Edits to a minibinder against a DUF86 domain-containing protein

We start with a helical minibinder of 73 residues, which lays its first helix across the target, a DUF86 domain-containing protein, with its second helix in support. Every structure here is computed, and every effect on binding is a prediction from the modelled interface, not a measurement.

The target: MLPHETKKYFFDIAEACDLIAQFTAGKTFADYQNDPLLRSAVERQFEIAGEALCQAIRRDANVAELISNSSRIISFRNRLIHGYSTISDNVVWGVVETNLPQLTREVKALLEK

The starting binder: SNPEEEAIDKDIDDHVVDIEDAASSMVSSGEITKEVLDEMISQLEKLKKEVKSPEIRKSIEKLIEKARKLRAQ

The two are predicted to dock like this:
Amino acid sequence: MLPHETKKYFFDIAEACDLIAQFTAGKTFADYQNDPLLRSAVERQFEIAGEALCQAIRRDANVAELISNSSRIISFRNRLIHGYSTISDNVVWGVVETNLPQLTREVKALLEK
Amino acid sequence: SNPEEEAIDKDIDDHVVDIEDAASSMVSSGEITKEVLDEMISQLEKLKKEVKSPEIRKSIEKLIEKARKLRAQ
């Protein structure tokens, strides 16, 4: 059973991930690359998810061990905001394809416990 | 090395892993293009200039070389 505050952050993560999945459903990389509104929406939801994960870990450091690739997800969010170089569209899309499904599954499973 | 340099190197290493994973995903989906590869190489060259760790720099160089070979196909 997760503490109430941790559960709230996981709800925020799950909602952001669900929105990203909804926004990108049926899309290809070419669609993403040619749609600045879609890119902005996806990036914003990743920022929200990453901040919520950061806050969850700050409240309970064990969260870092419960969420696979948590360090990389937070690092990715930091680069979206203040990265050393602009993150290319293919990297953001790659995170959608490779990391988002796992993050969604893990957070939702933790919310059901 | 000092803590600031270690933090920068860690962020660079994480960025490099994300770039590699994105490339692998795009190869698998058939979405990898010469344009995407050129952008990846450009980003890796920038990260190579900033990284302090010789180990991370070597991994960046290997990834650049791999991307260039794929781009030449």

Along the binder's first helix, D14, H15 and V17 rest against target S75, R79 and R72, respectively. Binder D18 forms salt bridges with both arginines, and D21 pairs with target R72. Further along, binder M26 and the second helix's V36 meet target F29 and N90. Each variant is built on the best design so far, and its edits stay only if it improves on that design.

1. The D11I/A22S/E50V variant is predicted to bind far less tightly than the start. Beforehand, binder D11 grazes target S75 and R79, A22 lies just against target N90, V91 and G94, and E50 leans on target Y84. The variant has no reliable placement on the target, so we cannot tell which edit is responsible.

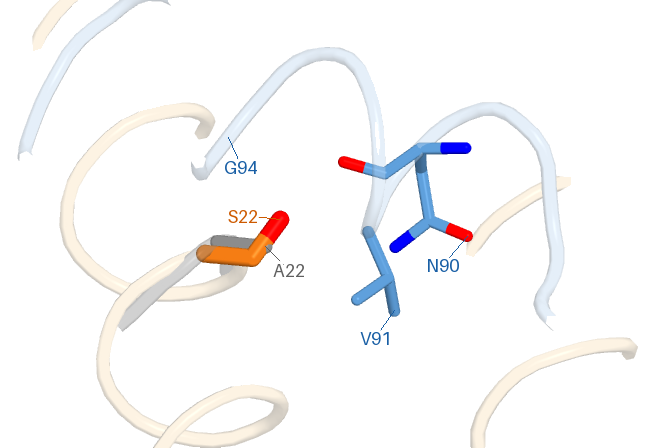
A22S overlaid on the earlier pose, with the old side chain gray, the new one orange, and target N90, V91 and G94 blue. These views use one predicted model apiece and draw its polar contacts as dashes; the description keeps to bonds found in a majority of the models.

2. With A22T alone, computed binding is far worse than that of the start. Again no dependable complex emerges. Alanine's methyl group faces the target helix around G94, and I infer that threonine's larger, branched side chain does not fit there.

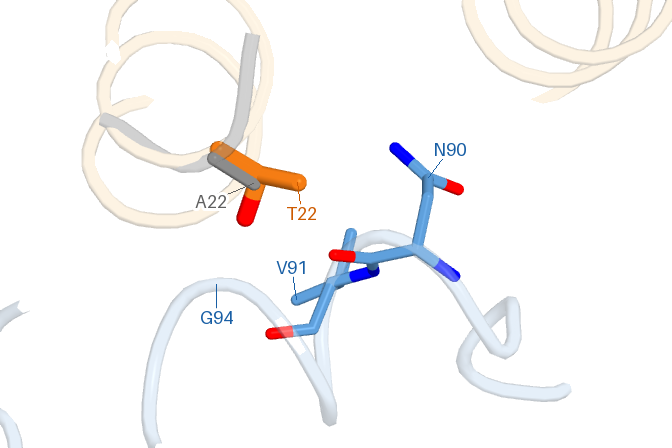
A22T overlaid on the earlier pose, beside target N90, V91 and G94.

3. For D18Q/E50D, the prediction is much weaker binding. Glutamine removes the charge that binder D18 offers to target R72 and R79, while aspartate shortens the side chain that reaches target Y84. Either could matter, and there is no trustworthy bound structure to help us choose.

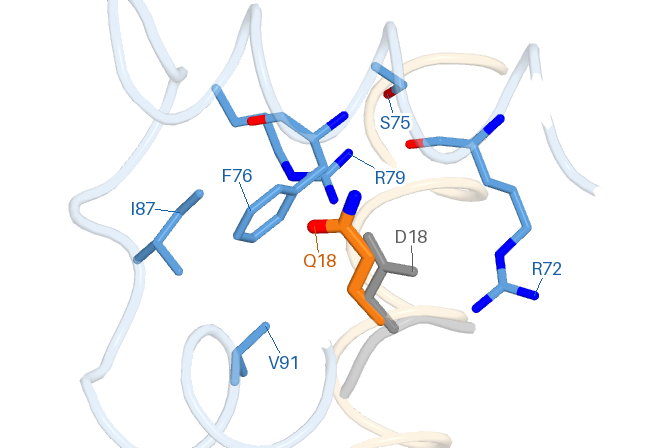
D18Q on the earlier pose, among target R72, F76 and R79.

4. The I8R variant is expected to bind more tightly than the start, and we carry it forward. Neither side chain at this first-helix position makes steady contact with the target. Binder D14 gains packing against target R72, but the contacts offer no direct explanation.

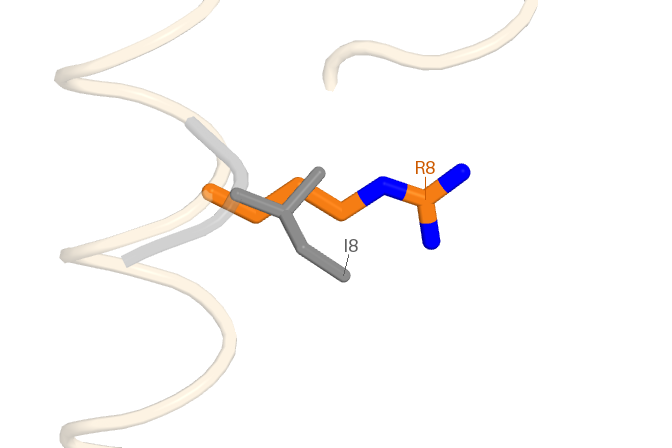
I8R, with no target residue near enough to draw.

5. After M26F, modelled binding is better than that of the best design so far, so F26 joins R8. Phenylalanine keeps methionine's contacts with target F29 and N90 and also reaches target W93. Nearby, binder M40 settles against target N90, though E39 loses a hydrogen bond to target S88. A broad, rigid ring plausibly suits this aromatic patch.

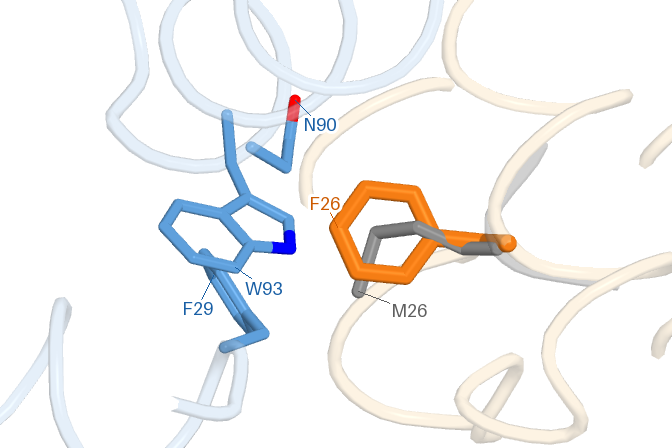
M26F with target F29, N90 and W93.

6. F26L/E50F comes out with far worse predicted binding. Binder L26 holds on to target F29 but loses N90 and W93, and binder M40 also leaves target N90. On the second helix, F50 finds no steady partner. Losing the ring at 26 is a likely cause, although the edits are not separated.

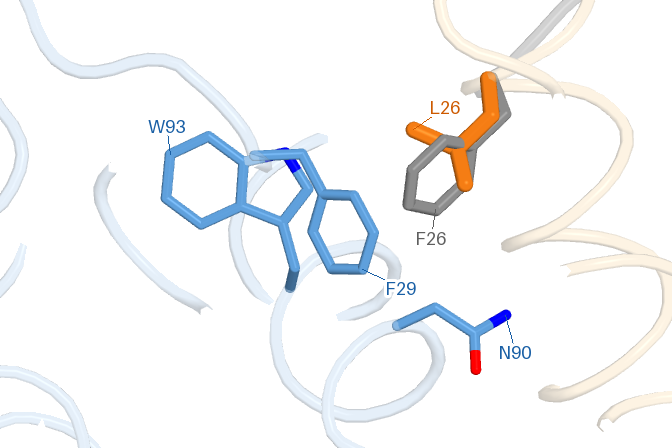
F26L with target F29, N90 and W93.

7. The D14S/A22R/M40I variant is computed to bind far less tightly than the best design so far. It alters binder D14, which hydrogen-bonds to target S75, and M40, which touches target N90. No convincing pose remains. Given the result for A22T, I suspect the bulky arginine at 22, but any of the three could contribute.

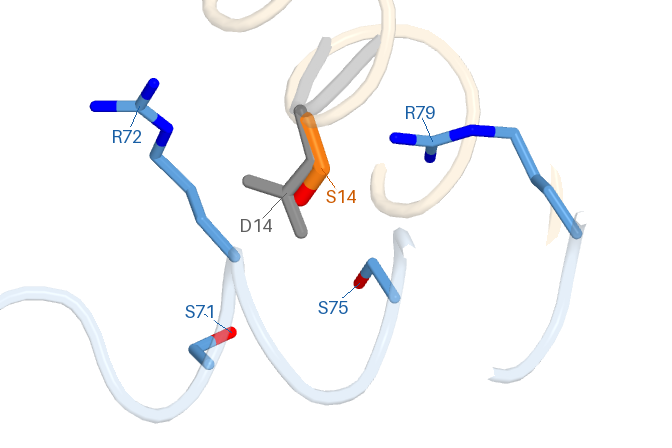
D14S on the earlier pose, near target S71, R72, S75 and R79.

8. Predicted binding after A22L/F26L is far worse than that of the best design so far. The binder gives up the ring that reaches target W93 and adds bulk opposite target G94. Its placement becomes uncertain, whereas variant 6 still docks with L26, which suggests crowding at 22.

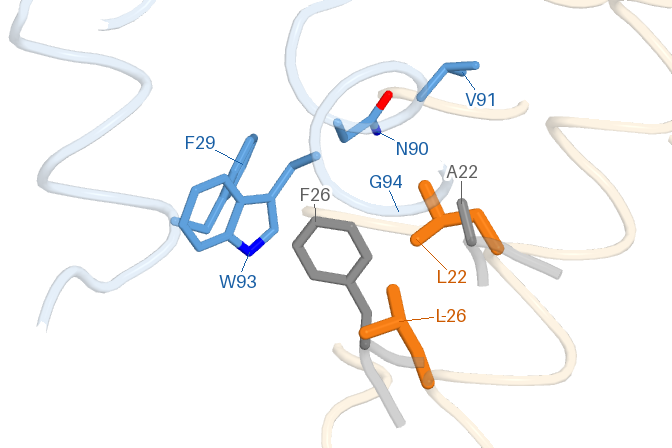
A22L/F26L with target F29, N90, V91, W93 and G94.

9. For H15Q, expect weaker binding. Both histidine and glutamine lie against target R79, so the contacts alone do not explain the drop. Perhaps the flat histidine ring supports the arginine better than a flexible amide does.

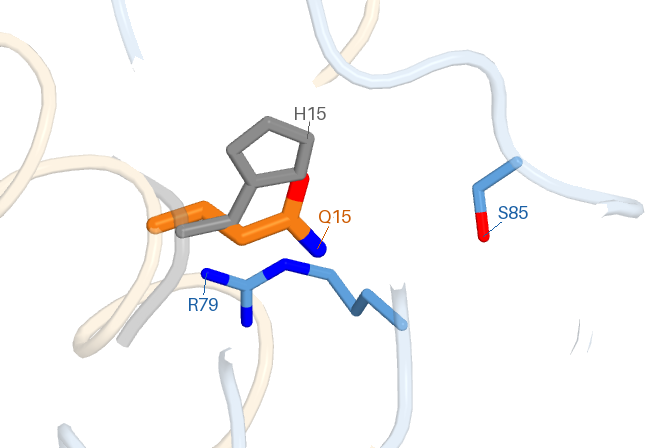
H15Q with target R79 and S85.

10. The V17K/S29N/I64L variant is predicted to bind more tightly than the best design so far, and all three edits stay. Binder K17 rests on target R72, as valine does, and position 64, on the third helix, has no steady target contact either way. Binder N29 gains a hydrogen bond to target E97, while E31 loses packing against target F29. The new bond is an appealing explanation, since asparagine reaches farther than serine, but it is not tested alone.

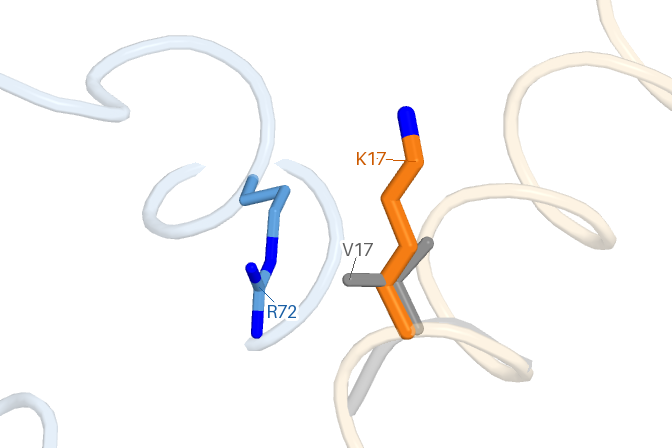
V17K beside target R72.

11. With D21I, computed binding is on par with that of the best design so far, and we keep D21. The binder trades a salt bridge to target R72 for packing against target T98. The gain and the loss seem to cancel.

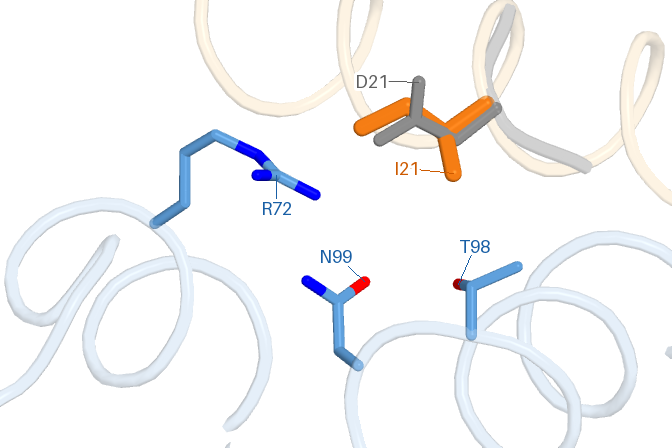
D21I with target R72, T98 and N99.

12. The forecast for K17H/D18E/N29Y is much weaker binding. Binder H17 still touches target R72. The longer E18 keeps the salt bridge to target R79 and meets target F76, but no longer pairs with R72. Binder Y29 lies against target E97 without asparagine's hydrogen bond. These lost polar interactions may share the blame.

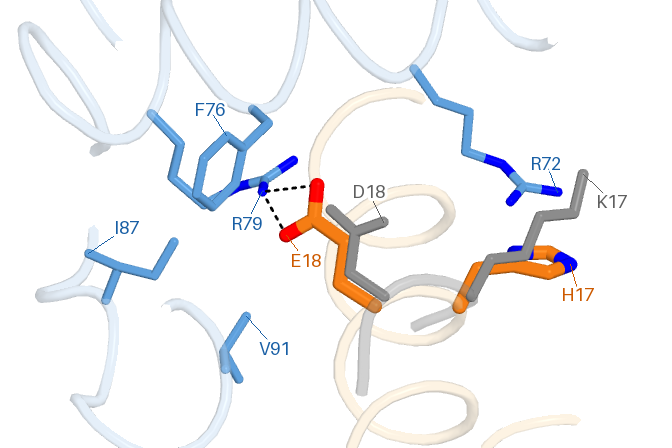
K17H/D18E with target R72, F76 and R79.

13. The D14E variant is modelled as binding far less tightly than the best design so far. Glutamate keeps the contacts with target R72 and S75 and even adds a hydrogen bond to target S71. Meanwhile, binder D11 gains a hydrogen bond to target S75 and loses a backbone one with target R79. The extra length may shift this end of the helix, but the contacts do not account for so large a drop.

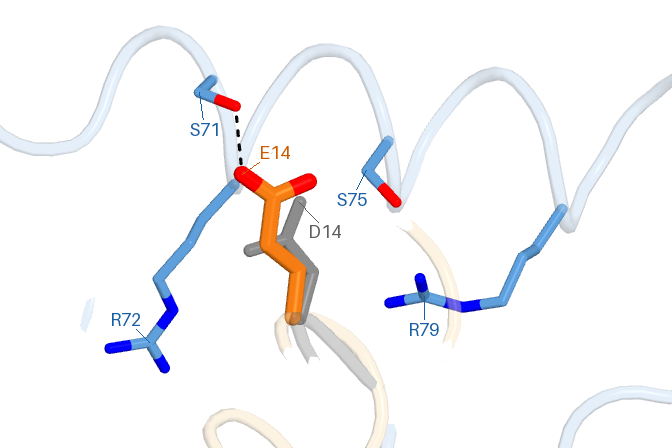
D14E with target S71, R72, S75 and R79.

14. After D14Y/S25R, predicted binding is worse than that of the best design so far. Binder R25 replaces serine's hydrogen bond to target E97 with a salt bridge and touches target T98. However, Y14 lacks aspartate's hydrogen bond to target S75, and binder K10 and D11 lose their bonds to target S71 and R79, respectively. The disruption around 14 may outweigh any gain at 25.

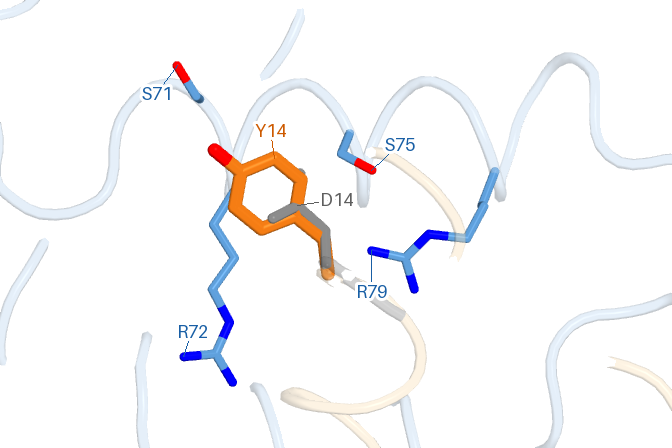
D14Y with target S71, R72, S75 and R79.

15. For D11Q, the computed verdict is far worse binding. In the best design so far, binder D11 has a salt bridge and a backbone hydrogen bond with target R79. Neutral glutamine only brushes target S75 and R79, which suggests that the negative charge anchors this end of the helix.

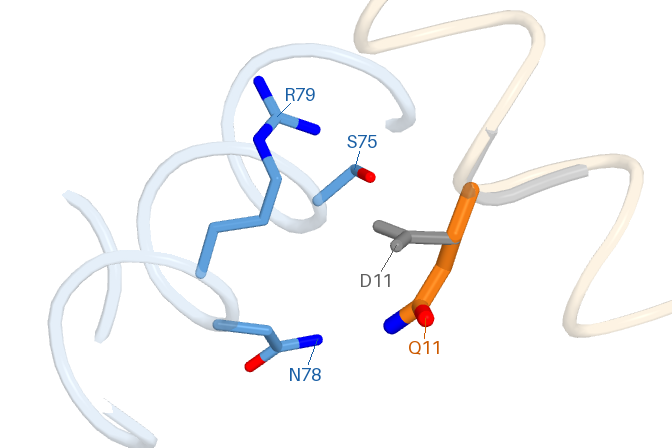
D11Q with target S75, N78 and R79.

16. The D21E/A22T variant is expected to bind far less tightly than the best design so far. It lengthens the acid paired with target R72 and again puts threonine opposite target G94. The binder cannot be placed with confidence. A22T does that alone in variant 2, so we learn little about E21.

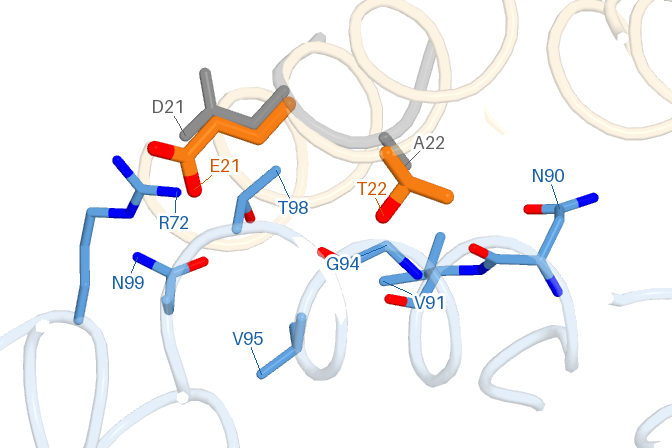
D21E/A22T on the earlier pose, near target R72, N90, V91, G94 and T98.

17. Modelled binding after K17F is far worse than that of the best design so far. Valine and lysine both sit against target R72 from this position, but phenylalanine leaves no credible pose. A bulky, rigid ring may be hard to accommodate beside that arginine.

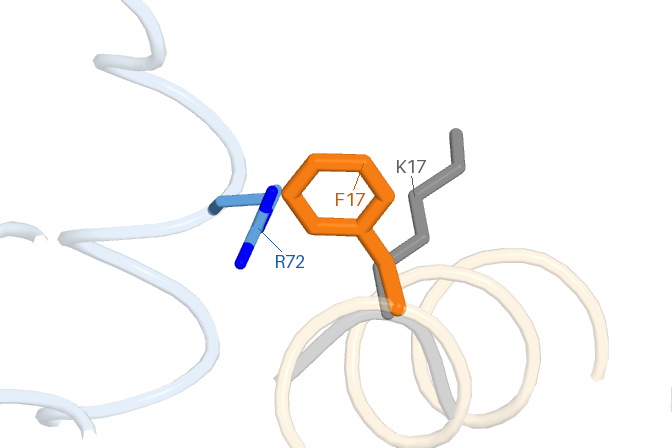
K17F on the earlier pose, beside target R72.

18. For D18L/E39D, the prediction is better binding, and we keep both edits. Binder L18 gives up the salt bridges to target R72 and R79 and nestles against target R72 and F76. Binder D39 hydrogen-bonds to target S88 and N90, where glutamate only rests on S88. Elsewhere the hydrogen bonds rearrange, with binder D11 turning to target S75 and D14 to target S71. Hydrophobic packing at 18, a better polar fit at 39, or both could explain the gain.

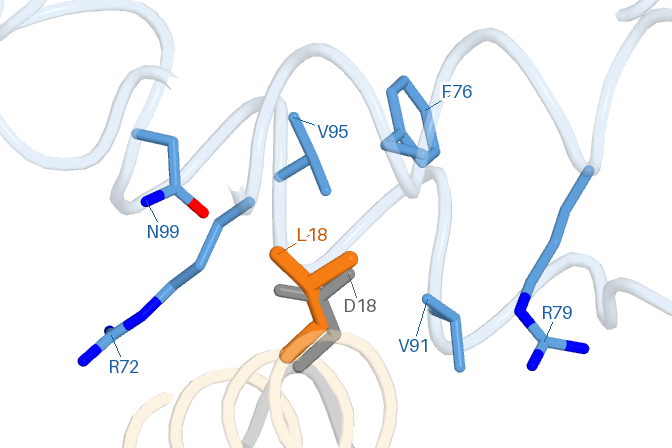
D18L with target R72, F76, R79, V91 and V95.

That last variant is the best overall. It carries I8R/V17K/D18L/M26F/S29N/E39D/I64L, has a confidently modelled interface, and is predicted to bind far better than the start.

Its sequence: SNPEEEARDKDIDDHVKLIEDAASSFVSNGEITKEVLDDMISQLEKLKKEVKSPEIRKSIEKLLEKARKLRAQ

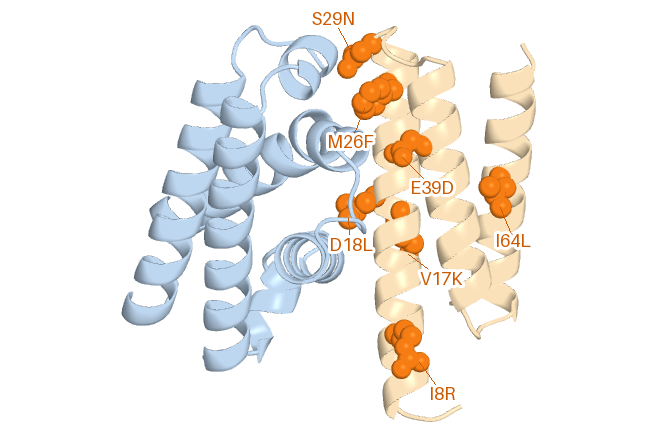
The whole final complex, with the target pale blue, the binder pale orange, and side chains that differ from the start as orange spheres.

So what does this target want? Near the beginning of the binder's first helix, the predictions favor short acids, D11 and D14, facing target S71, R72, S75 and R79, with H15 against that last arginine. Toward the other end, they favor an aromatic F26 against target F29 and W93. They also favor L18 against target F76, N29 bonding to target E97, and D39 bonding to target S88 and N90, though each of these arrives with other edits. Binder position 21 accepts either aspartate or isoleucine, and R8 helps without a steady contact.

The predictions argue against rings at binder position 17, longer side chains at 14, and losing the charge at 11. Most consistently, they favor leaving a small alanine at 22: it hardly touches the target, yet every variant that replaces it loses a reliable pose.